# Swapping side chains on a minibinder for a Dabb family protein

The target is a Dabb family protein from Thiotrichales.

Target sequence: MFKHCVFVKFNPSVSETERQKIYSQLEALREQLSGWLGFVAGANITTEVGMDKGYNGGFIIDFADEAALQAYQDNATHKQIAAQLVAAAQGGVEGIMVFDMHLA

Starting binder sequence: SFIVESAQNIIDNLDYLSDEEILSLVREVVDEFKRLGDLASEDERDAMILLVGYAGMGDSPGIKRAFRIAQAALQ

Folding the sequences together gives this model.
């Protein structure tokens, strides 16, 4: 199983409603893909001062295997949603951190 | 709409346009978007968001400059 973790430095001008619009489009991709096991998204609520590093939101997708993760990454609708995420991030791609974990 | 059509045309041709052409075209779209202000439609705002995002995926100095200009207009 893989956890595809994406953390974002959303610009201050990007509202919670705008964040939810992006997350809802991502979750809707489940209907087009196989091996999508779970989706969570939310704000960074850490109370550990200085540890957020400016990352104020993000999401995690659980994929059954590497092929499912690759199919998600190659999906044309995903690319459009990724563009919306880049537009919302401080510095664009510089404000997005991707952390993919393989779980046995 | 000029914004919707122009943004889509830039996105569709990113691989074929020079950095200078991209920057010039993006500035024209941004100028019109700023002129409209609160009168810009939801479709026009969505087109700007996609234009900014696709520009933000680029690596060249010119497209990075176009990204910064266009992103600022959304804020």
């Amino acid at each position: 199983m893989f956890k595809h973790c994406v953390f974002v430095k959303f610009n201050p001008s990007v509202s919670e409603t705008e964040r939810q619009k992006i997350y809802s489009q991502l979750e809707a991709l489940r209907e087009q893909l196989s091996g999508w096991l779970g989706f969570v998204a939310g704000a960074n609520i850490t109370t550990e001062v200085g540890m957020d590093k400016g990352y104020n939101g993000g999401f995690i997708i659980d994929f059954a295997d590497e092929a499912a993760l690759q199919a998600y990454q190659d999906n044309a609708t995903h690319k459009q949603i990724a563009a919306q995420l880049v537009a919302a991030a401080q510095g664009g791609v510089e404000g997005i951190m991707v952390f993919d974990m393989h779980l046995a | 709409s000029f914004i919707v059509e122009s943004a889509q045309n830039i996105i569709d041709n990113l691989d074929y346009l020079s950095d200078e052409e991209i920057l010039s075209l993006v500035r024209e779209v941004v100028d019109e978007f700023k002129r409209l202000g609160d009168l810009a439609s939801e479709d026009e705002r969505d087109a700007m968001i996609l234009l900014v995002g696709y520009a933000g995926m680029g690596d060249s100095p010119g497209i990075k400059r176009a990204f910064r200009i266009a992103q600022a207009a959304l804020q």

All structures and outcomes here are computed predictions, untested by experiment.

## Helix 4 and its surroundings

Round 1. Does phenylalanine in place of the binder's Ile63 reduce affinity for the target?

Prediction: No, affinity seems to increase, and the swap is kept. Neither side chain at this helix 4 position touches the target consistently, so contacts don't explain the gain.

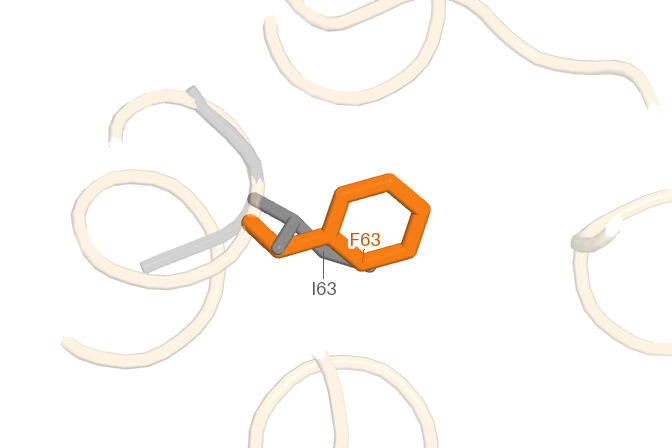
Phenylalanine in place of Ile63, with old side chains gray, new ones orange and target residues blue, though none is close enough to appear here. These views use one predicted model apiece and draw its polar contacts as dashes; the text goes by what most predictions agree on, which may be fewer bonds.

Round 2. Would you expect asparagine in place of Val52, serine in place of Phe67, tyrosine in place of Gln71 and serine in place of Gln75 to destabilise the complex?

Prediction: Yes, it is likely much less stable, and the swaps are dropped. Previously, Val52 on helix 3 met target Ala87, Phe67 covered target Gly91 and Gly92, and Gln71 hydrogen-bonded to the target backbone. The variant has no reliable placement, and no single swap can be blamed.

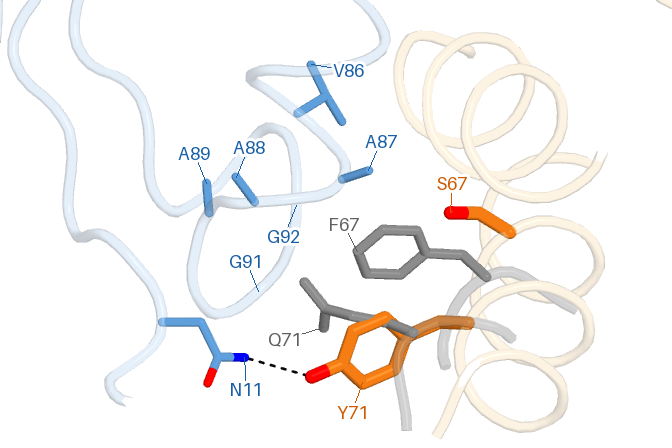
Tyrosine in place of Gln71 and serine in place of Phe67, near target Ala87, Ala89 and Gly91.

## Helix 3 and the scaffold

Round 3. If isoleucine in place of Arg45 were the only difference from the best design so far, would binding remain the same?

Prediction: No, it would decrease. Arg45, on helix 3, forms a salt bridge with target Glu18. Uncharged isoleucine finds no lasting partner, which probably explains the loss. Arginine stays.

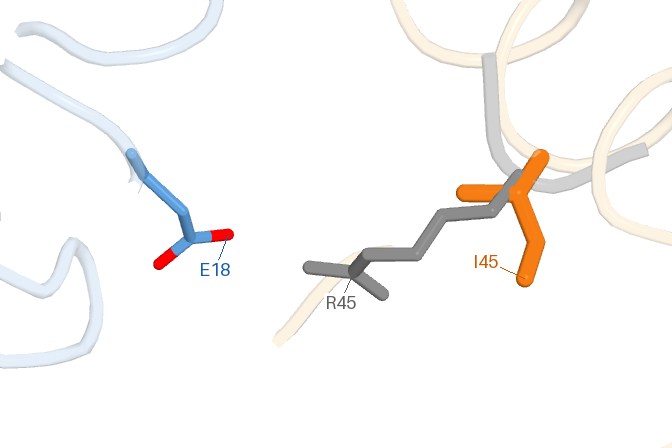
Isoleucine in place of Arg45, beside target Glu18.

Round 4. Does tyrosine in place of Gly53 reduce the binder's affinity?

Prediction: Yes, affinity seems to fall sharply. Gly53 grazes target Ala83, Val86 and Ala87, while the variant cannot be placed with confidence. There is probably no room for a ring between the helices, and glycine stays.

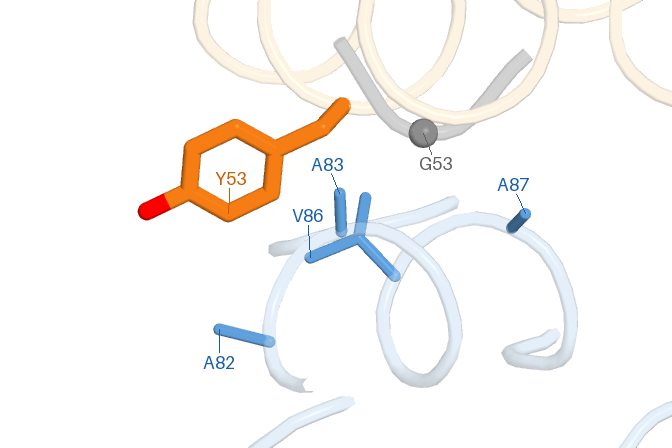
Tyrosine in place of Gly53, facing target Ala83, Val86 and Ala87.

Round 5. Would you expect glutamate in place of Asp46 to destabilise the complex?

Prediction: No, stability likely stays about the same. Both acids form a salt bridge with target Lys21, suggesting that this pairing tolerates extra length. The swap is not kept.

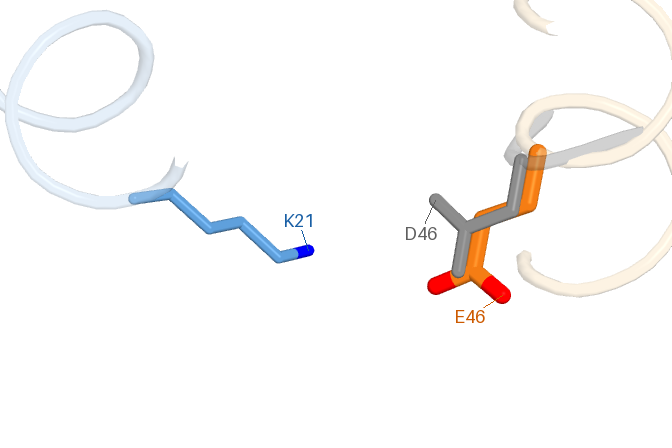
Glutamate in place of Asp46, beside target Lys21.

Round 6. If tyrosine in place of Phe33 were the only change, would binding remain the same?

Prediction: Yes, roughly. Neither ring at this helix 2 position has a lasting contact with the target, and phenylalanine stays.

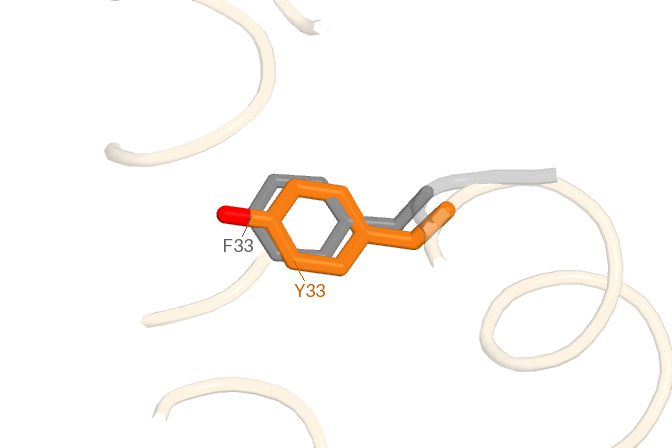
Tyrosine in place of Phe33, with no target residue near enough to draw.

Round 7. Do proline in place of Asp38, alanine in place of Val52, phenylalanine in place of Tyr54 and valine in place of Ala55 reduce affinity?

Prediction: No, affinity seems to increase, and all four swaps join the best design so far. Phe54 keeps tyrosine's packing against target Lys79 and Ala83 and adds Gln80, while the smaller Ala52 only brushes target Ala87. The binder's Pro38, in a loop, and Val55 have no regular target partners. A less polar ring may suit this patch, but its contribution is not isolated.

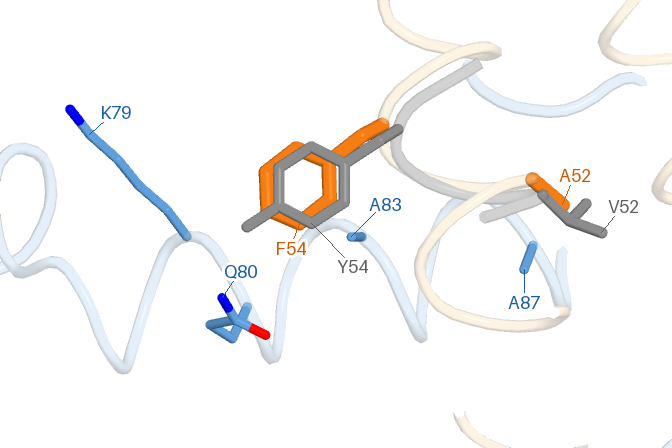
Phenylalanine in place of Tyr54 and alanine in place of Val52, with target Lys79, Gln80, Ala83 and Ala87.

## The target helix and the loop beyond it

Round 8. Would you expect methionine in place of the binder's Gln71 to destabilise the complex?

Prediction: Yes, likely by a large margin, so glutamine stays. Its amide hydrogen-bonds to the backbone of target Ala87 and Ala89, whereas methionine, with no side-chain donor, merely rests against Ala87. Binder residues Ile49, Leu50 and Phe67 also lose their packing against target Gln84, Gln80 and Val86, respectively. The hydrogen bonds may therefore help seat both binder helices.

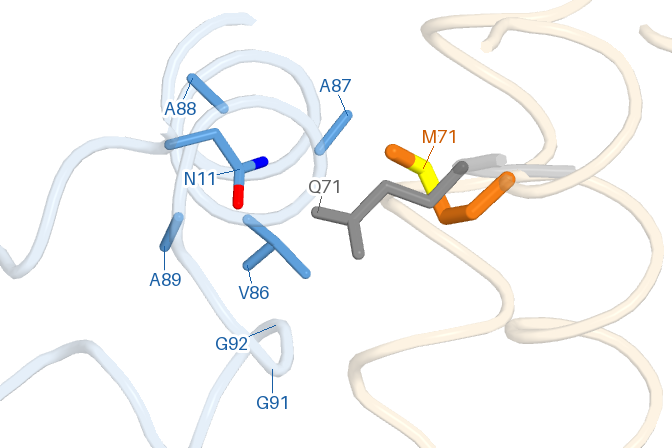
Methionine in place of Gln71, near target Ala87 and Ala89.

Round 9. If tyrosine in place of Gly53 were the only change, now on the design carrying Phe54, would binding remain the same?

Prediction: No, it would drop steeply again. Glycine still skims target Ala83, Val86 and Ala87, and tyrosine again leaves the binder's position uncertain. The neighbouring swaps apparently open no extra space, and glycine stays.

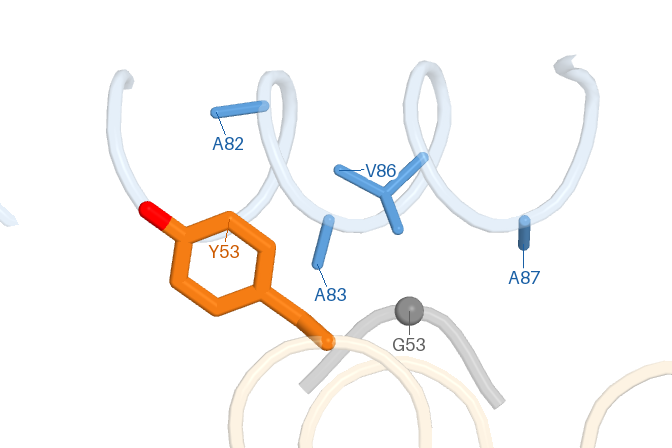
Tyrosine in place of Gly53, with target Ala82, Ala83, Val86 and Ala87.

Round 10. Does arginine in place of Leu50 reduce the binder's affinity?

Prediction: Yes, affinity seems to decrease greatly, so leucine stays. It packs against target Gln80, while arginine only grazes Gln80 and Ala83. Binder Phe54 also loses target Lys79. A long, charged side chain seems a poor substitute for nonpolar packing here.

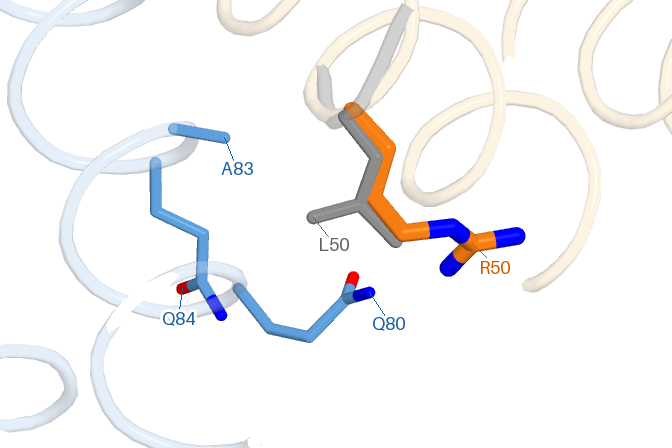
Arginine in place of Leu50, near target Gln80, Ala83 and Gln84.

Round 11. Would you expect alanine in place of each of Gly53, Gly56 and Gln75, plus leucine in place of Phe67, to destabilise the complex?

Prediction: Yes, likely severely, and none is kept. The glycines lay close to target Val86, and Phe67 covered target Val86, Gly91 and Gly92. No dependable arrangement emerges for the variant. Added methyl groups could crowd the interface, or the ring could be missed.

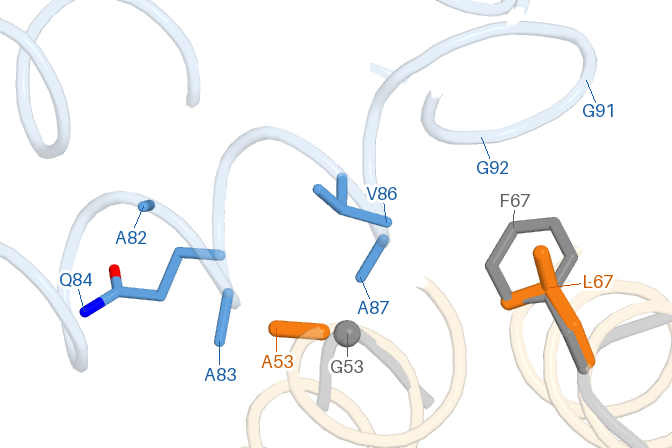
Leucine in place of Phe67 and alanine in place of Gly53, overlaid on the earlier design's pose near target Ala83, Val86 and Gly91.

Round 12. With glutamate in place of both Tyr16 and Asp43, aspartate in place of Glu44 and arginine in place of Gln71, would binding remain the same?

Prediction: No, it would decrease greatly, and the set is dropped. Arg71 preserves the hydrogen bonds to target Ala87 and Ala89, though binder Phe67 loses target Gly91. The other three positions have no stable target contacts before or after, so contacts hardly explain a loss this large.

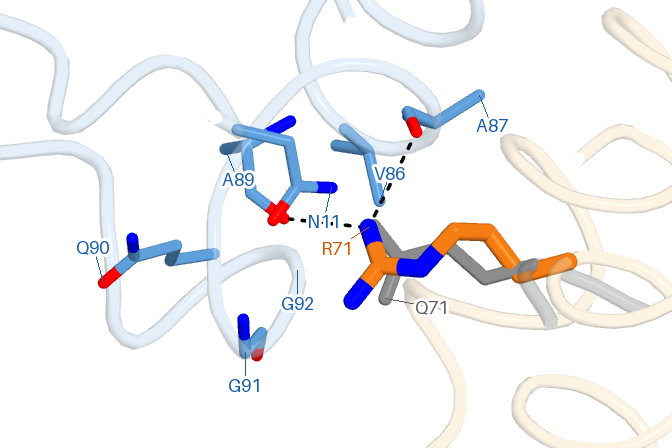
Arginine in place of Gln71, near target Ala87, Ala89 and Gly91.

## Across the face of helices 3 and 4

Round 13. Do tyrosine in place of Arg45, leucine in place of Ile49, valine in place of Met57 and threonine in place of Phe67 reduce affinity?

Prediction: Yes, affinity seems far lower, and the swaps are discarded. Arg45 by now only brushes target Glu18, but Ile49 meets target Gln84 and Met57 spans target Ala82, Ala83 and Val86. The variant has no convincing placement. Short, branched side chains may lack the reach of Met57 and Phe67, though neither swap is tested alone.

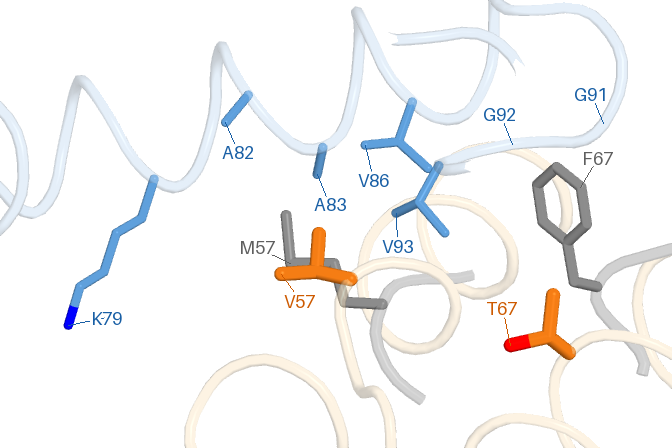
Valine in place of Met57 and threonine in place of Phe67, near target Ala82, Val86 and Gly92.

Round 14. Would you expect tyrosine in place of Ile49, valine in place of Gly53, leucine in place of Phe54 and asparagine in place of Gln71 to destabilise the complex?

Prediction: Yes, it is likely strongly destabilised, and nothing carries forward. All four original residues face the target helix, and the variant's position is unresolved. Valine may crowd the spot glycine occupied, and asparagine may fall short of the backbone that glutamine reaches, but these effects cannot be separated.

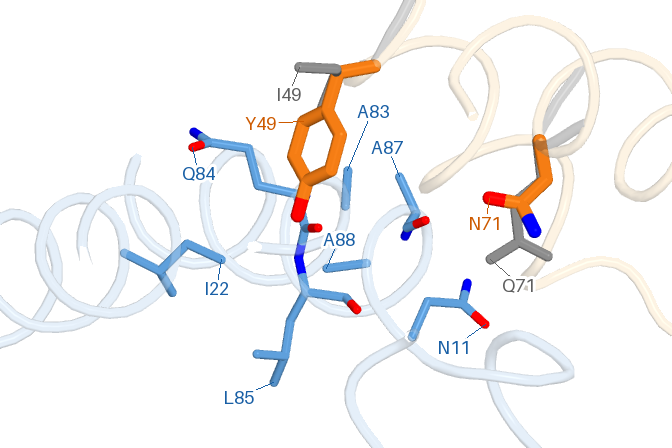
Asparagine in place of Gln71 and tyrosine in place of Ile49, overlaid on the earlier design's pose near target Gln84 and Ala87.

Round 15. With tyrosine in place of both Arg45 and Phe54, leucine in place of Phe67 and glutamate in place of Gln71, would binding remain the same?

Prediction: No, it would be much weaker, so the set is dropped. The new contacts are too uncertain to read. Charged glutamate cannot donate hydrogen bonds to the target backbone as glutamine can, which is one possible cause among several.

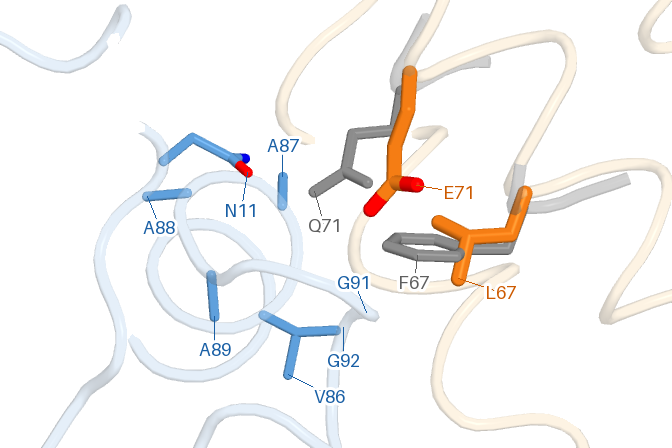
Glutamate in place of Gln71 and leucine in place of Phe67, near target Ala87, Ala89 and Gly91.

Round 16. Does alanine in place of Phe54 reduce the binder's affinity?

Prediction: Yes, affinity seems to fall steeply, and phenylalanine stays. Alanine loses the packing against target Lys79, Gln80 and Ala83. Binder Met57 trades target Ala82 and Ala83 for Val93, binder Gly56 gains a backbone hydrogen bond with that valine, and binder Phe67 picks up target Ala87. These new contacts apparently cannot make up for the ring.

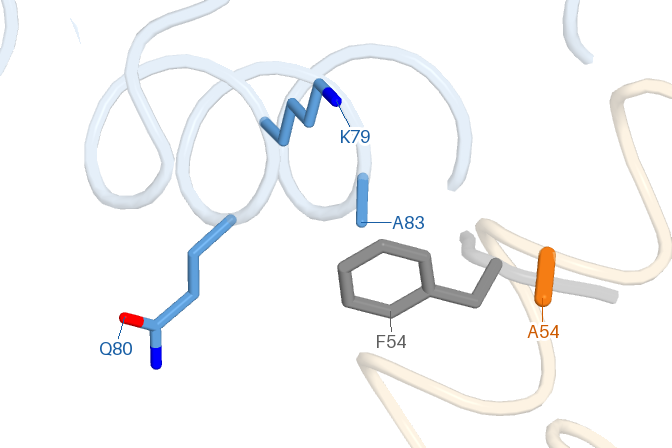
Alanine in place of Phe54, with target Lys79, Gln80 and Ala83.

Round 17. Would you expect methionine in place of both Ile49 and Leu50, with leucine in place of both Phe54 and Phe67, to destabilise the complex?

Prediction: Yes, likely by a lot, and none is kept. Met50 touches target Gln80 and Ala83, but Met49 gives up target Gln84. Leu54 retains only target Ala83, and Leu67 only target Gly91. Every replacement is hydrophobic, which suggests that size and shape matter too.

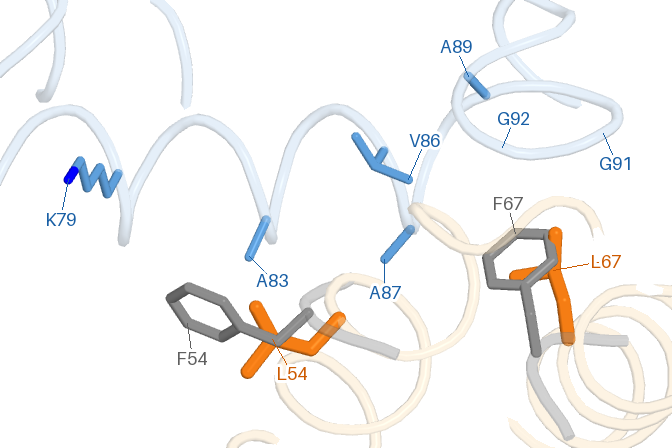
Leucine in place of both Phe67 and Phe54, near target Lys79, Ala83, Val86 and Gly91.

Round 18. If phenylalanine in place of Leu50 were the only difference from the best design so far, would binding remain the same?

Prediction: Yes, about the same, and leucine stays. The ring keeps target Gln80 and adds Gln84, while binder Phe54 loses target Lys79. The gain and loss may cancel.

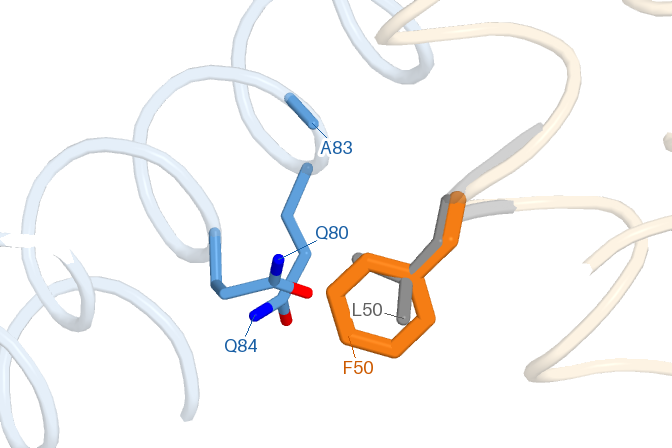
Phenylalanine in place of Leu50, with target Gln80, Ala83 and Gln84.

## What this target wants

The best design overall comes from round 7 and is predicted to bind far better than the start. It carries Pro38, Ala52, Phe54, Val55 and Phe63.

Final binder sequence: SFIVESAQNIIDNLDYLSDEEILSLVREVVDEFKRLGPLASEDERDAMILLAGFVGMGDSPGFKRAFRIAQAALQ

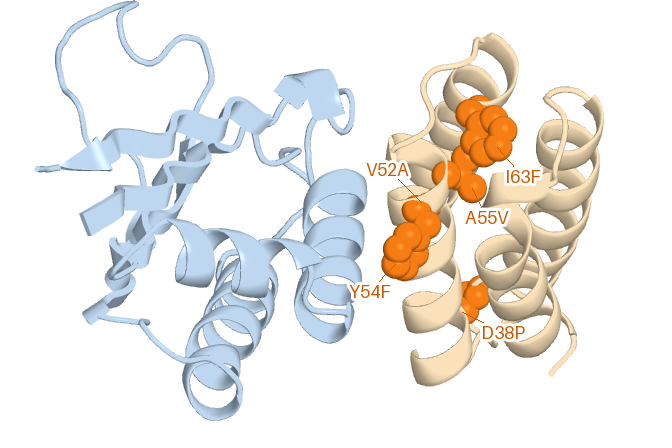
The final complex, with the target pale blue, the binder pale orange and side chains that differ from the start as orange spheres.

The predictions favor nonpolar side chains fitted closely along the target helix. Binder Ile49 meets target Gln84, leucine or phenylalanine at position 50 meets target Gln80, and Met57 reaches across target Ala82, Ala83 and Val86. They also favor aromatic rings: Phe54 against target Lys79, Gln80 and Ala83, and Phe67 over target Val86, Gly91 and Gly92. The case for Ile49, Met57 and Phe67 is less direct, since they change only in groups.

Among polar contacts, the predictions favor binder Gln71 hydrogen-bonding to the backbone of target Ala87 and Ala89. Arginine beats isoleucine at binder position 45 while it pairs with target Glu18, and either acid serves at 46. The changes to avoid, judging by the computed outcomes, are bulk at Gly53, arginine at 50, loss of the ring at 54 and a nonpolar replacement for Gln71.